A binder for this site on the transcriptional repressor DicA from Oligella urethralis faces a mixed chemical problem. Leucine, isoleucine and valine side chains offer nonpolar surface, but they lie among lysines, serines and a glutamate, polar groups that are costly to bury without a partner.

Target sequence: MYYLAMDTLSNRIKLKLEERGFKQVDLANATGVSTAAVNKWITGNTKNLKSENLIAISKFLDVSIQWLVTGKDNPIPIWPFKKVSTEDLNSLPPDALQDIEDFVLFKLSRLKSKD

Starting design, a 72-residue minibinder: SEEDEEEEQEMNIRLALMYEQGMRRGRERGASKEARERFDRKMQSLLKQYDETKDESIIPLIYLLAKLEFAQ

The predicted pose of the binder on its target:
């Protein structure tokens, strides 16, 4: 199995625009630049791409900046806990896991009852 | 020059990555929504100031904020 590498920032922007069905004008509006500037970015001229443009592009296309720049999958972590890993949870006995689940359910029930 | 343009692009990429690392650390460390939004506003304000003025004295402030916010 091989990728035909789209190894450039420009190609990755273009790919995600097409994948999401967005036009260049949509990206121009999201970043606050002209469509001419966006066209330069997607055709290989990214030397004037500012940090705020990268941030806006990543938010608009829902991708990480790391992926835009390097092409490596670096998803934003969805694990909500600061000091607890999945390995920590897997090491707990079943009754402790049940207590944790009950507390999570309690917190969820409070959110639903309050709007 | 072409070399200056490449150096500026590299800096812009680095600053954007530092922003993303700080936002990611805030999520990983369980920072409140308010704290993460405050960091976002401060970082984007500094990034905008750098982009508008090219004042290199702003770069250390961006590094400091990105490295220390949400640090334990």

The binder's first helix lies against target Ser51, Leu54, Ile55 and Ile65, while its second reaches target Lys50, Ser51 and Lys59. All structures and outcomes come from computation, not experiment. Each design is compared with the reference, the best design up to that point, initially the starting one. Changed residues always belong to the binder, and the residues they touch to the target.

## Design 1

The changes are Asn12→Phe in the first helix and Leu47→Ile and Asp51→Ser in the second. Asn12 hydrogen-bonds to the backbone of target Leu49 and, like Asp51, rests against Lys50; Leu47 meets target Ser51.

Against the reference, this variant wins on predicted affinity and takes its place. The pose shifts: Phe12 covers target Lys50 and Ser51, hydrogen-bonding to the latter through its backbone, Ile47 stays on target Ser51, and binder Ser51 hydrogen-bonds to Glu52. The ring probably buries more surface, and serine may suit a neighbouring glutamate better than aspartate does, but their shares cannot be separated.

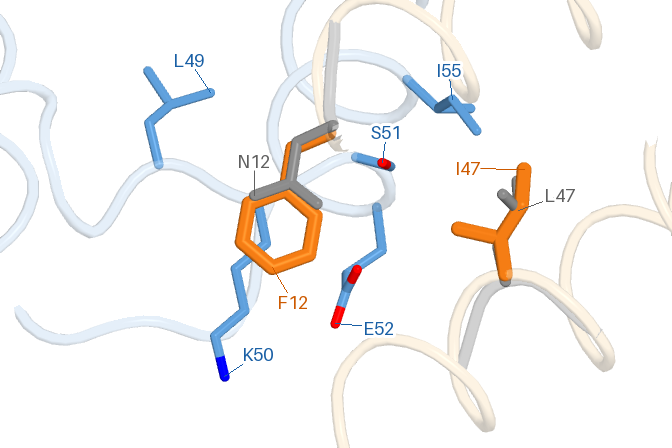
Asn12→Phe and Leu47→Ile near target Lys50, Ser51 and Glu52, with old side chains gray, new ones orange and target residues blue. In every panel, a dashed line is a polar contact in that particular model; only those that persist from model to model count as bonds in the text.

## Design 2

Asp4→Glu, Glu8→Gln, Leu15→Ile and Glu28→Ser all fall in the first helix. Only Leu15 reaches the target, grazing its Ser51.

Once these changes are introduced, the modelled interaction strengthens, and all four enter the reference. The pose moves again, binder Gln44 loses its packing against Ile55, and Ile15 settles on target Ser51. The other three make no lasting contact, so a better fit at position 15 is a plausible but unisolated cause.

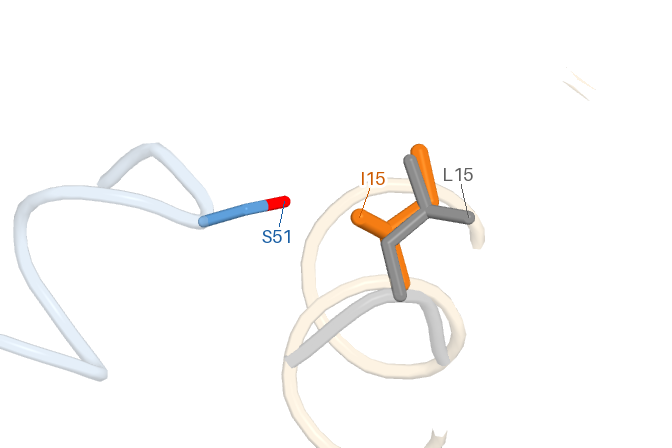
Leu15→Ile beside target Ser51.

## Design 3

Ala16→Arg replaces a methyl group nestled among target Ser51, Leu54 and Ile65. Asp40→Asn neutralizes the second helix's salt-bridge partner for Lys59.

The variant shows far poorer predicted binding, with no reliable pose. A long, charged arginine probably cannot fit this largely nonpolar niche, and the lost charge pair may add to the cost.

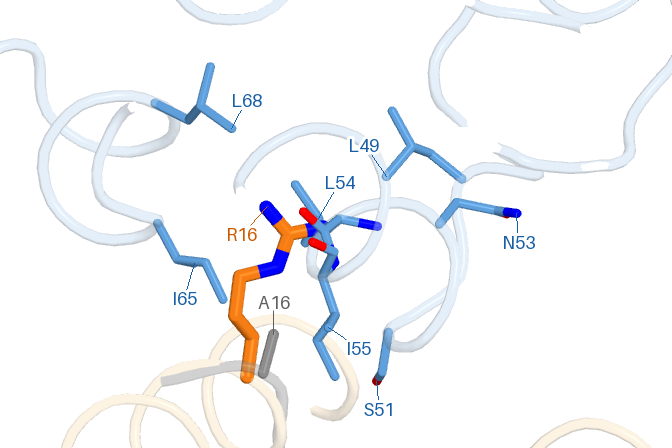
Ala16→Arg among target Ser51, Leu54 and Ile65.

## Design 4

Phe12→Tyr adds a hydroxyl to the ring on target Lys50 and Ser51. Lys48→Glu reverses a charge that has no regular partner.

The variant roughly ties with the reference on predicted affinity and is not kept. Tyr12 reproduces the phenylalanine's contacts, Glu48 brushes target Glu52, and binder Ile47 gains packing there. The hydroxyl appears to add little.

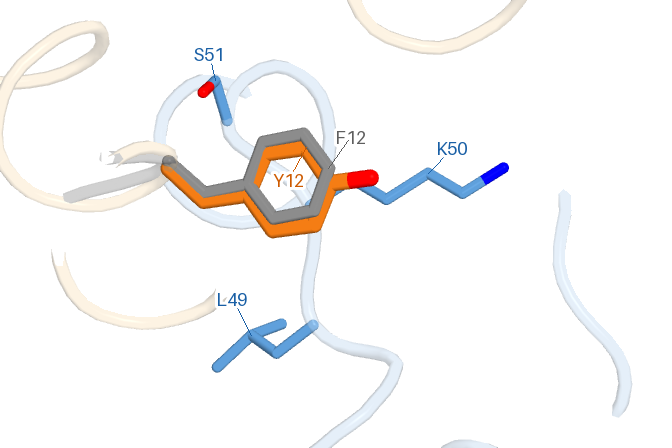
Phe12→Tyr beside target Leu49, Lys50 and Ser51.

## Design 5

Phe12→Asn restores the original residue beside target Lys50 and Ser51, while Ser51→Ala removes the binder hydroxyl that bonds to Glu52.

With both in place, the computed interaction weakens sharply. Asn12 hydrogen-bonds to target Asn48 and the Leu49 backbone, and binder Gln9 trades its bond to Thr46 for bonds to the same pair. Ala51 only skims Glu52. The new polar contacts apparently cannot repay the combined loss of ring and hydroxyl.

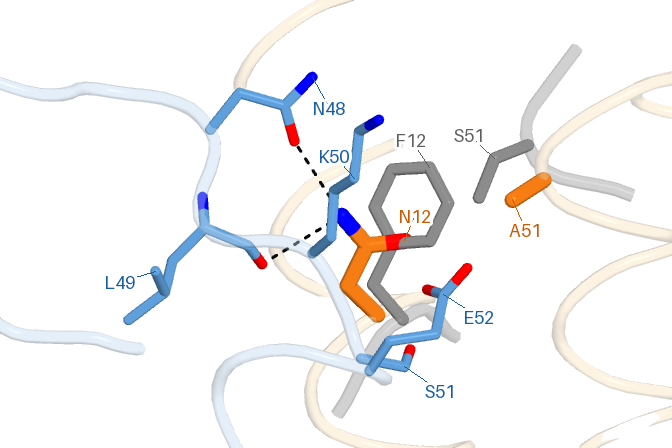
Phe12→Asn and Ser51→Ala along target Asn48 to Glu52.

## Design 6

Gln44→Met alters a second-helix residue in slight contact with target Ile55 and Lys59. Pro60→Lys lies in the third helix, off the interface.

The variant shows better predicted binding and becomes the reference. Met44 packs against target Glu52 and Ile55, and binder Ile47 also gains Glu52. A flexible nonpolar chain likely covers the isoleucine better than an amide does, although Lys60, which makes no contact, could help indirectly.

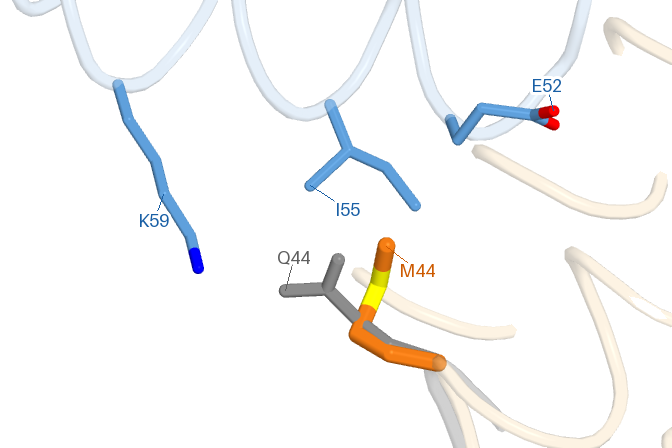
Gln44→Met near target Glu52, Ile55 and Lys59.

## Design 7

This design combines Ala16→Trp, Glu20→Gln, Arg24→Gln and Arg27→Ile. Ala16 fills the niche by target Leu54, and Glu20 lies against Ser64 and Ile65, hydrogen-bonding to the backbone of Ile65 and Gln66. Arg24 lightly touches Ser64, Gln66 and Asn74, as Arg27 does Ile78.

Against the reference, it loses heavily on predicted affinity, and its placement is uncertain. Tryptophan's bulk is an obvious suspect, though glutamine should also accept backbone hydrogen bonds less strongly than glutamate.

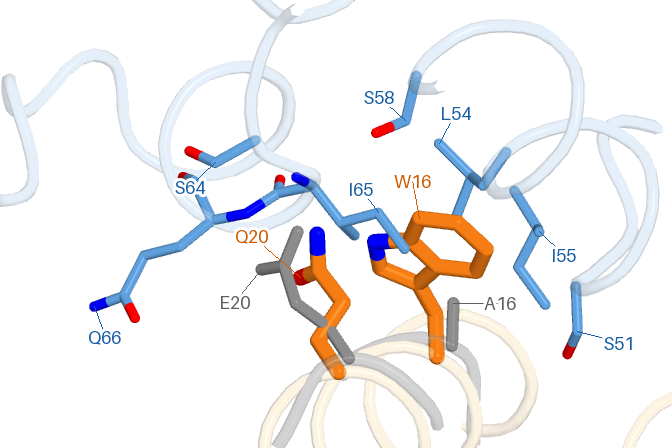
Ala16→Trp and Glu20→Gln near target Leu54, Ser64, Ile65 and Gln66.

## Design 8

Ala16→Ile puts a branched hydrocarbon where alanine meets target Ser51, Leu54 and Ile65. Lys48→Asn shortens a residue at the fringe of Glu52.

After these changes, the predicted interaction weakens greatly and no convincing complex forms. Since position 48 accepted glutamate in design 4, isoleucine is the likelier cause: even a nonpolar group may be too large here.

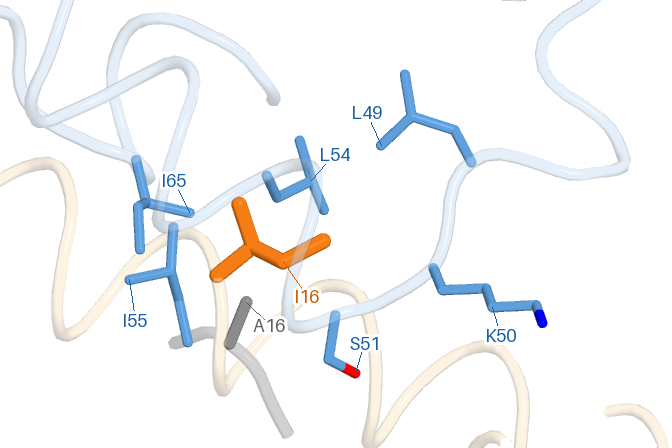
Ala16→Ile among target Ser51, Leu54 and Ile65.

## Design 9

Glu20→Ala removes the carboxylate facing the backbone of target Ile65 and Gln66, and Arg24→Thr shortens its loosely engaged neighbour. Ser51→Trp enlarges the binder's partner for Glu52.

The variant shows much poorer computed binding and lacks a dependable pose. Hydrogen bonds are presumably forfeited in both helices, and the indole may crowd Glu52.

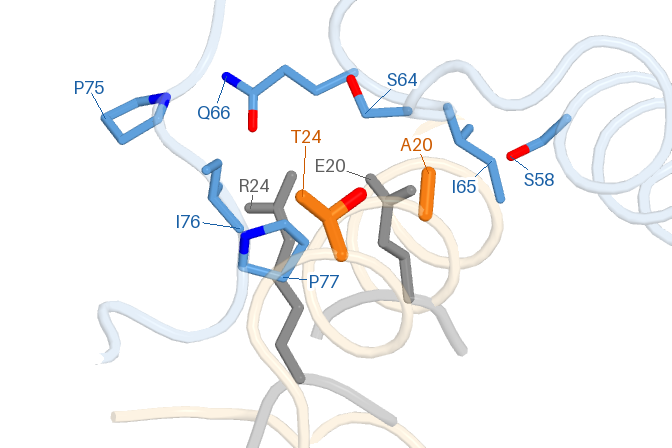
Glu20→Ala and Arg24→Thr near target Ser64, Ile65 and Gln66.

## Design 10

The changes are Phe12→His, Tyr19→Trp and Arg27→Met. Phe12 covers target Lys50 and Ser51, Tyr19 lies on Ile55 and hydrogen-bonds to Lys59, and Arg27 grazes Ile78.

On predicted affinity the variant about ties, so the reference stands. His12 keeps the packing and adds hydrogen bonds to target Ser51, which binder Ala16 no longer packs against. Trp19 exchanges the hydrogen bond for packing across Ile55, Lys59 and Ile65, and Met27 has no stable contact. Positions 12 and 19 seem to accept other rings, though gains and losses may cancel.

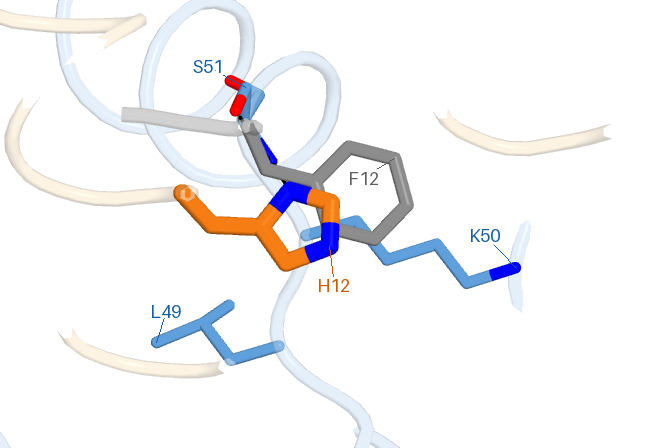
Phe12→His beside target Lys50 and Ser51.

## Design 11

Met11→Ile and Ile15→Arg affect residues that respectively graze and press on target Ser51. Asp40→Glu lengthens the acid paired with Lys59.

Once they are introduced, the modelled interaction weakens severely, leaving the pose unresolved. Glutamate retains the charge, so suspicion falls more on Arg15, which brings a bulky cation into a packed spot near target Lys50.

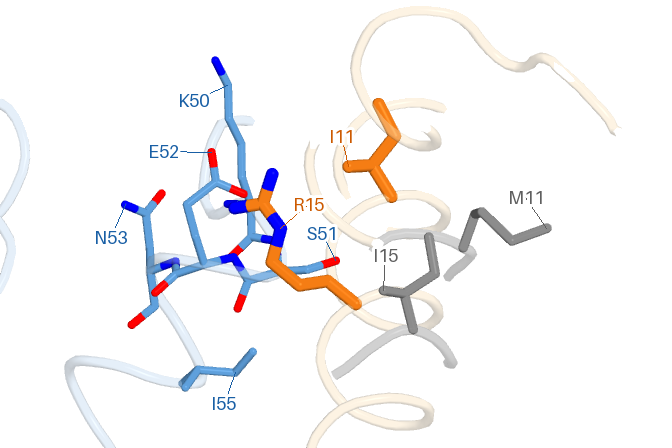
Ile15→Arg and Met11→Ile near target Lys50, Ser51 and Glu52.

## Design 12

Glu5→Asp shortens the binder's salt-bridge partner for target Lys47. Arg24→Leu makes the loose contact with Ser64, Gln66 and Asn74 nonpolar.

The variant shows far poorer predicted binding, without a trustworthy pose. Aspartate may fall short of the lysine, and leucine may suit polar neighbours badly, but these peripheral contacts hardly explain so large a loss.

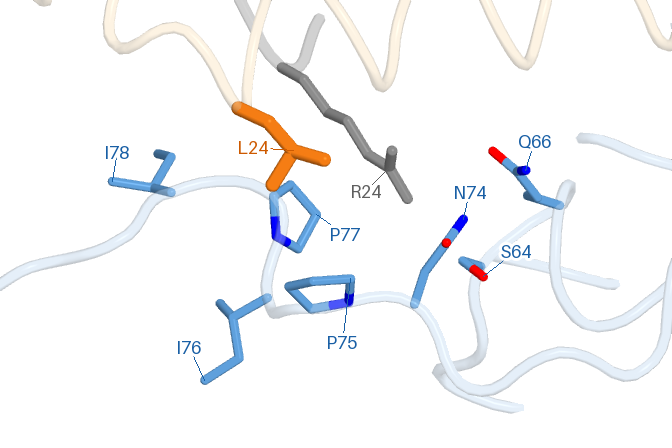
Arg24→Leu near target Ser64, Gln66 and Asn74.

## Design 13

Arg24→Lys, Ser28→Thr and Asp40→Glu are all conservative. Arg24 skims target Ser64, Gln66 and Asn74, Ser28 skims Ile78, and Asp40 pairs with Lys59.

Against the reference, the variant loses on predicted affinity, though less drastically than the previous design. Lys24 moves onto target Ile76, Thr28 brushes Ile76 and Pro77, and Glu40 keeps the salt bridge. Retaining the charges may preserve the pose, while the original side chains seem to fit better.

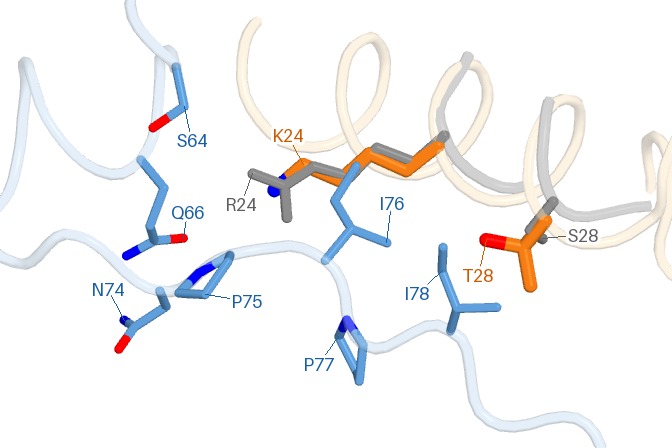
Arg24→Lys and Ser28→Thr near target Ile76, Pro77 and Ile78.

## Design 14

Gln9→Val, Glu20→Met, Arg27→Tyr and Ser51→Met make four polar positions more hydrophobic. Gln9 lightly touches target Thr46 and Lys47, and Arg27 Ile78; Glu20 bonds to the Ile65 and Gln66 backbone, and binder Ser51 to Glu52.

With these changes, the computed interaction weakens markedly and no clear binding mode emerges. Methionine is a poor hydrogen-bond partner, so the target's backbone and carboxylate are probably left unsatisfied.

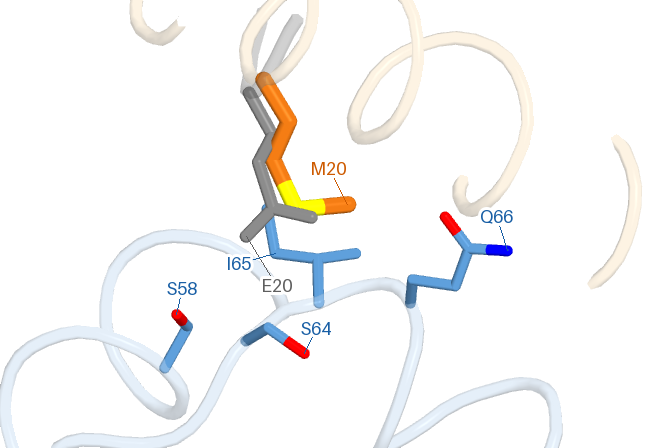
Glu20→Met beside target Ser64, Ile65 and Gln66.

## Design 15

Ala16→Thr enlarges the residue facing target Leu54, Tyr19→Leu removes the ring at Ile55 and Lys59, and Ile47→Pro replaces a contact with target Ser51 and Glu52.

The variant shows much poorer predicted binding and cannot be placed reliably. Threonine may crowd the niche, leucine cannot hydrogen-bond to Lys59, and proline tends to break helices; any could be responsible.

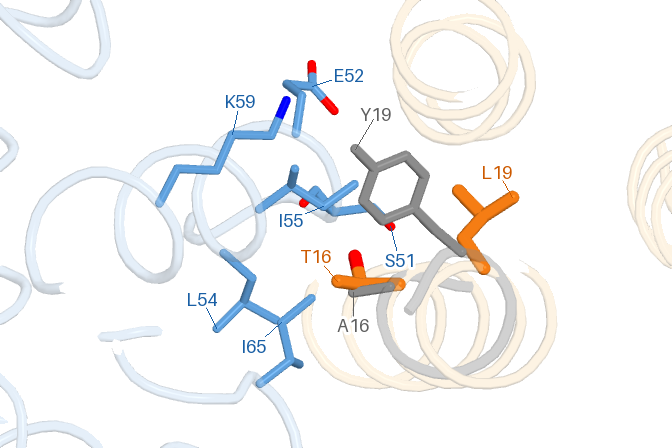
Ala16→Thr and Tyr19→Leu near target Leu54, Ile55, Lys59 and Ile65.

## Design 16

Arg24→Met and Asp40→Asn each remove a charge, one near target Ser64, Gln66 and Asn74, the other paired with Lys59.

Against the reference, the variant loses badly on predicted affinity and has no settled pose. With Ala16 intact here, the result suggests that the Lys59 salt bridge, Arg24 or both matter in their own right.

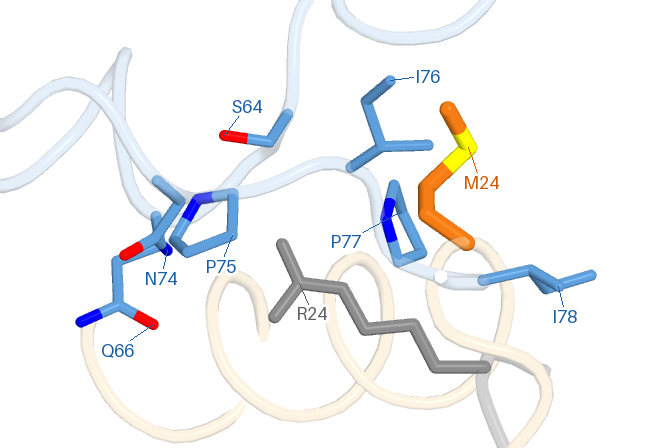
Arg24→Met near target Ser64, Gln66 and Asn74.

## Design 17

The changes are Tyr19→Met, Arg24→Gln, Arg27→Glu and Lys48→Arg. Tyr19 engages target Ile55 and Lys59, while the other three make glancing contacts, near Gln66, Ile78 and Glu52 respectively.

Once they are introduced, the predicted interaction weakens greatly, and the pose is again uncertain. Losing the ring at 19 is a plausible cause, as is another replacement of Arg24.

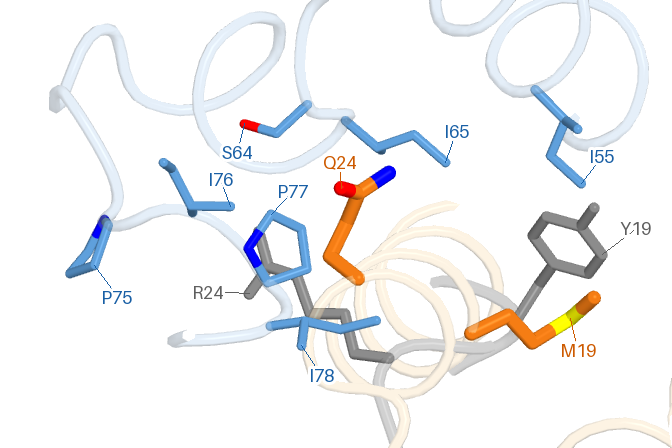
Arg24→Gln and Tyr19→Met near target Ile55, Ser64 and Ile65.

## What the predictions favor

Design 6 is the best overall. It carries the changes of designs 1, 2 and 6, has a confidently modelled interface, and is predicted to bind far better than the starting design.

Its sequence: SEEEEEEQQEMFIRIALMYEQGMRRGRSRGASKEARERFDRKMMSLIKQYSETKDESIIKLIYLLAKLEFAQ

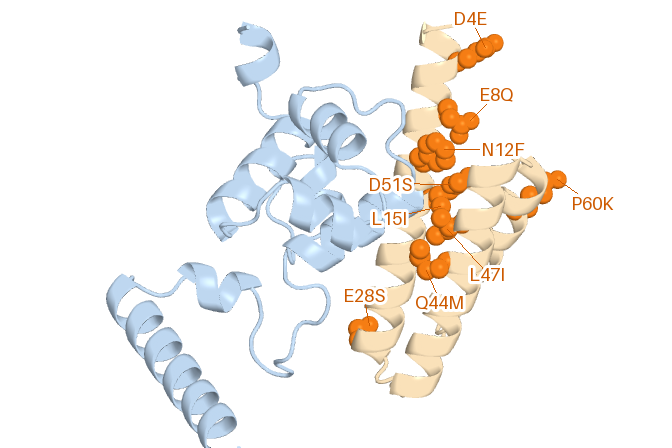
The final complex, with the target pale blue, the binder pale orange and side chains that differ from the start as orange spheres.

Because changes came in groups, these preferences are inferences. At the centre, the predictions favor alanine at binder position 16, against target Leu54 and Ile65; every design with a larger residue there fares far worse. Binder Ile13 and Leu17, never varied, extend this nonpolar contact to target Val69 and Ile65. Around it they favor rings at 12 (phenylalanine, tyrosine or histidine) and 19 (tyrosine or tryptophan), and nonpolar chains at 15, 44 and 47 over target Ser51, Glu52 and Ile55.

The polar rim appears to need matched partners from the binder: Glu20 for the backbone of target Ile65 and Gln66, Asp40 for Lys59, Glu5 for Lys47, and a small serine at 51 for Glu52. Binder Arg24 is also best kept, since every design replacing it ranks lower, although its light contacts do not explain why. The predictions argue against bulk at 16, arginine at 15, proline at 47, and neutral or hydrophobic replacements for the rim's charged and hydrogen-bonding side chains.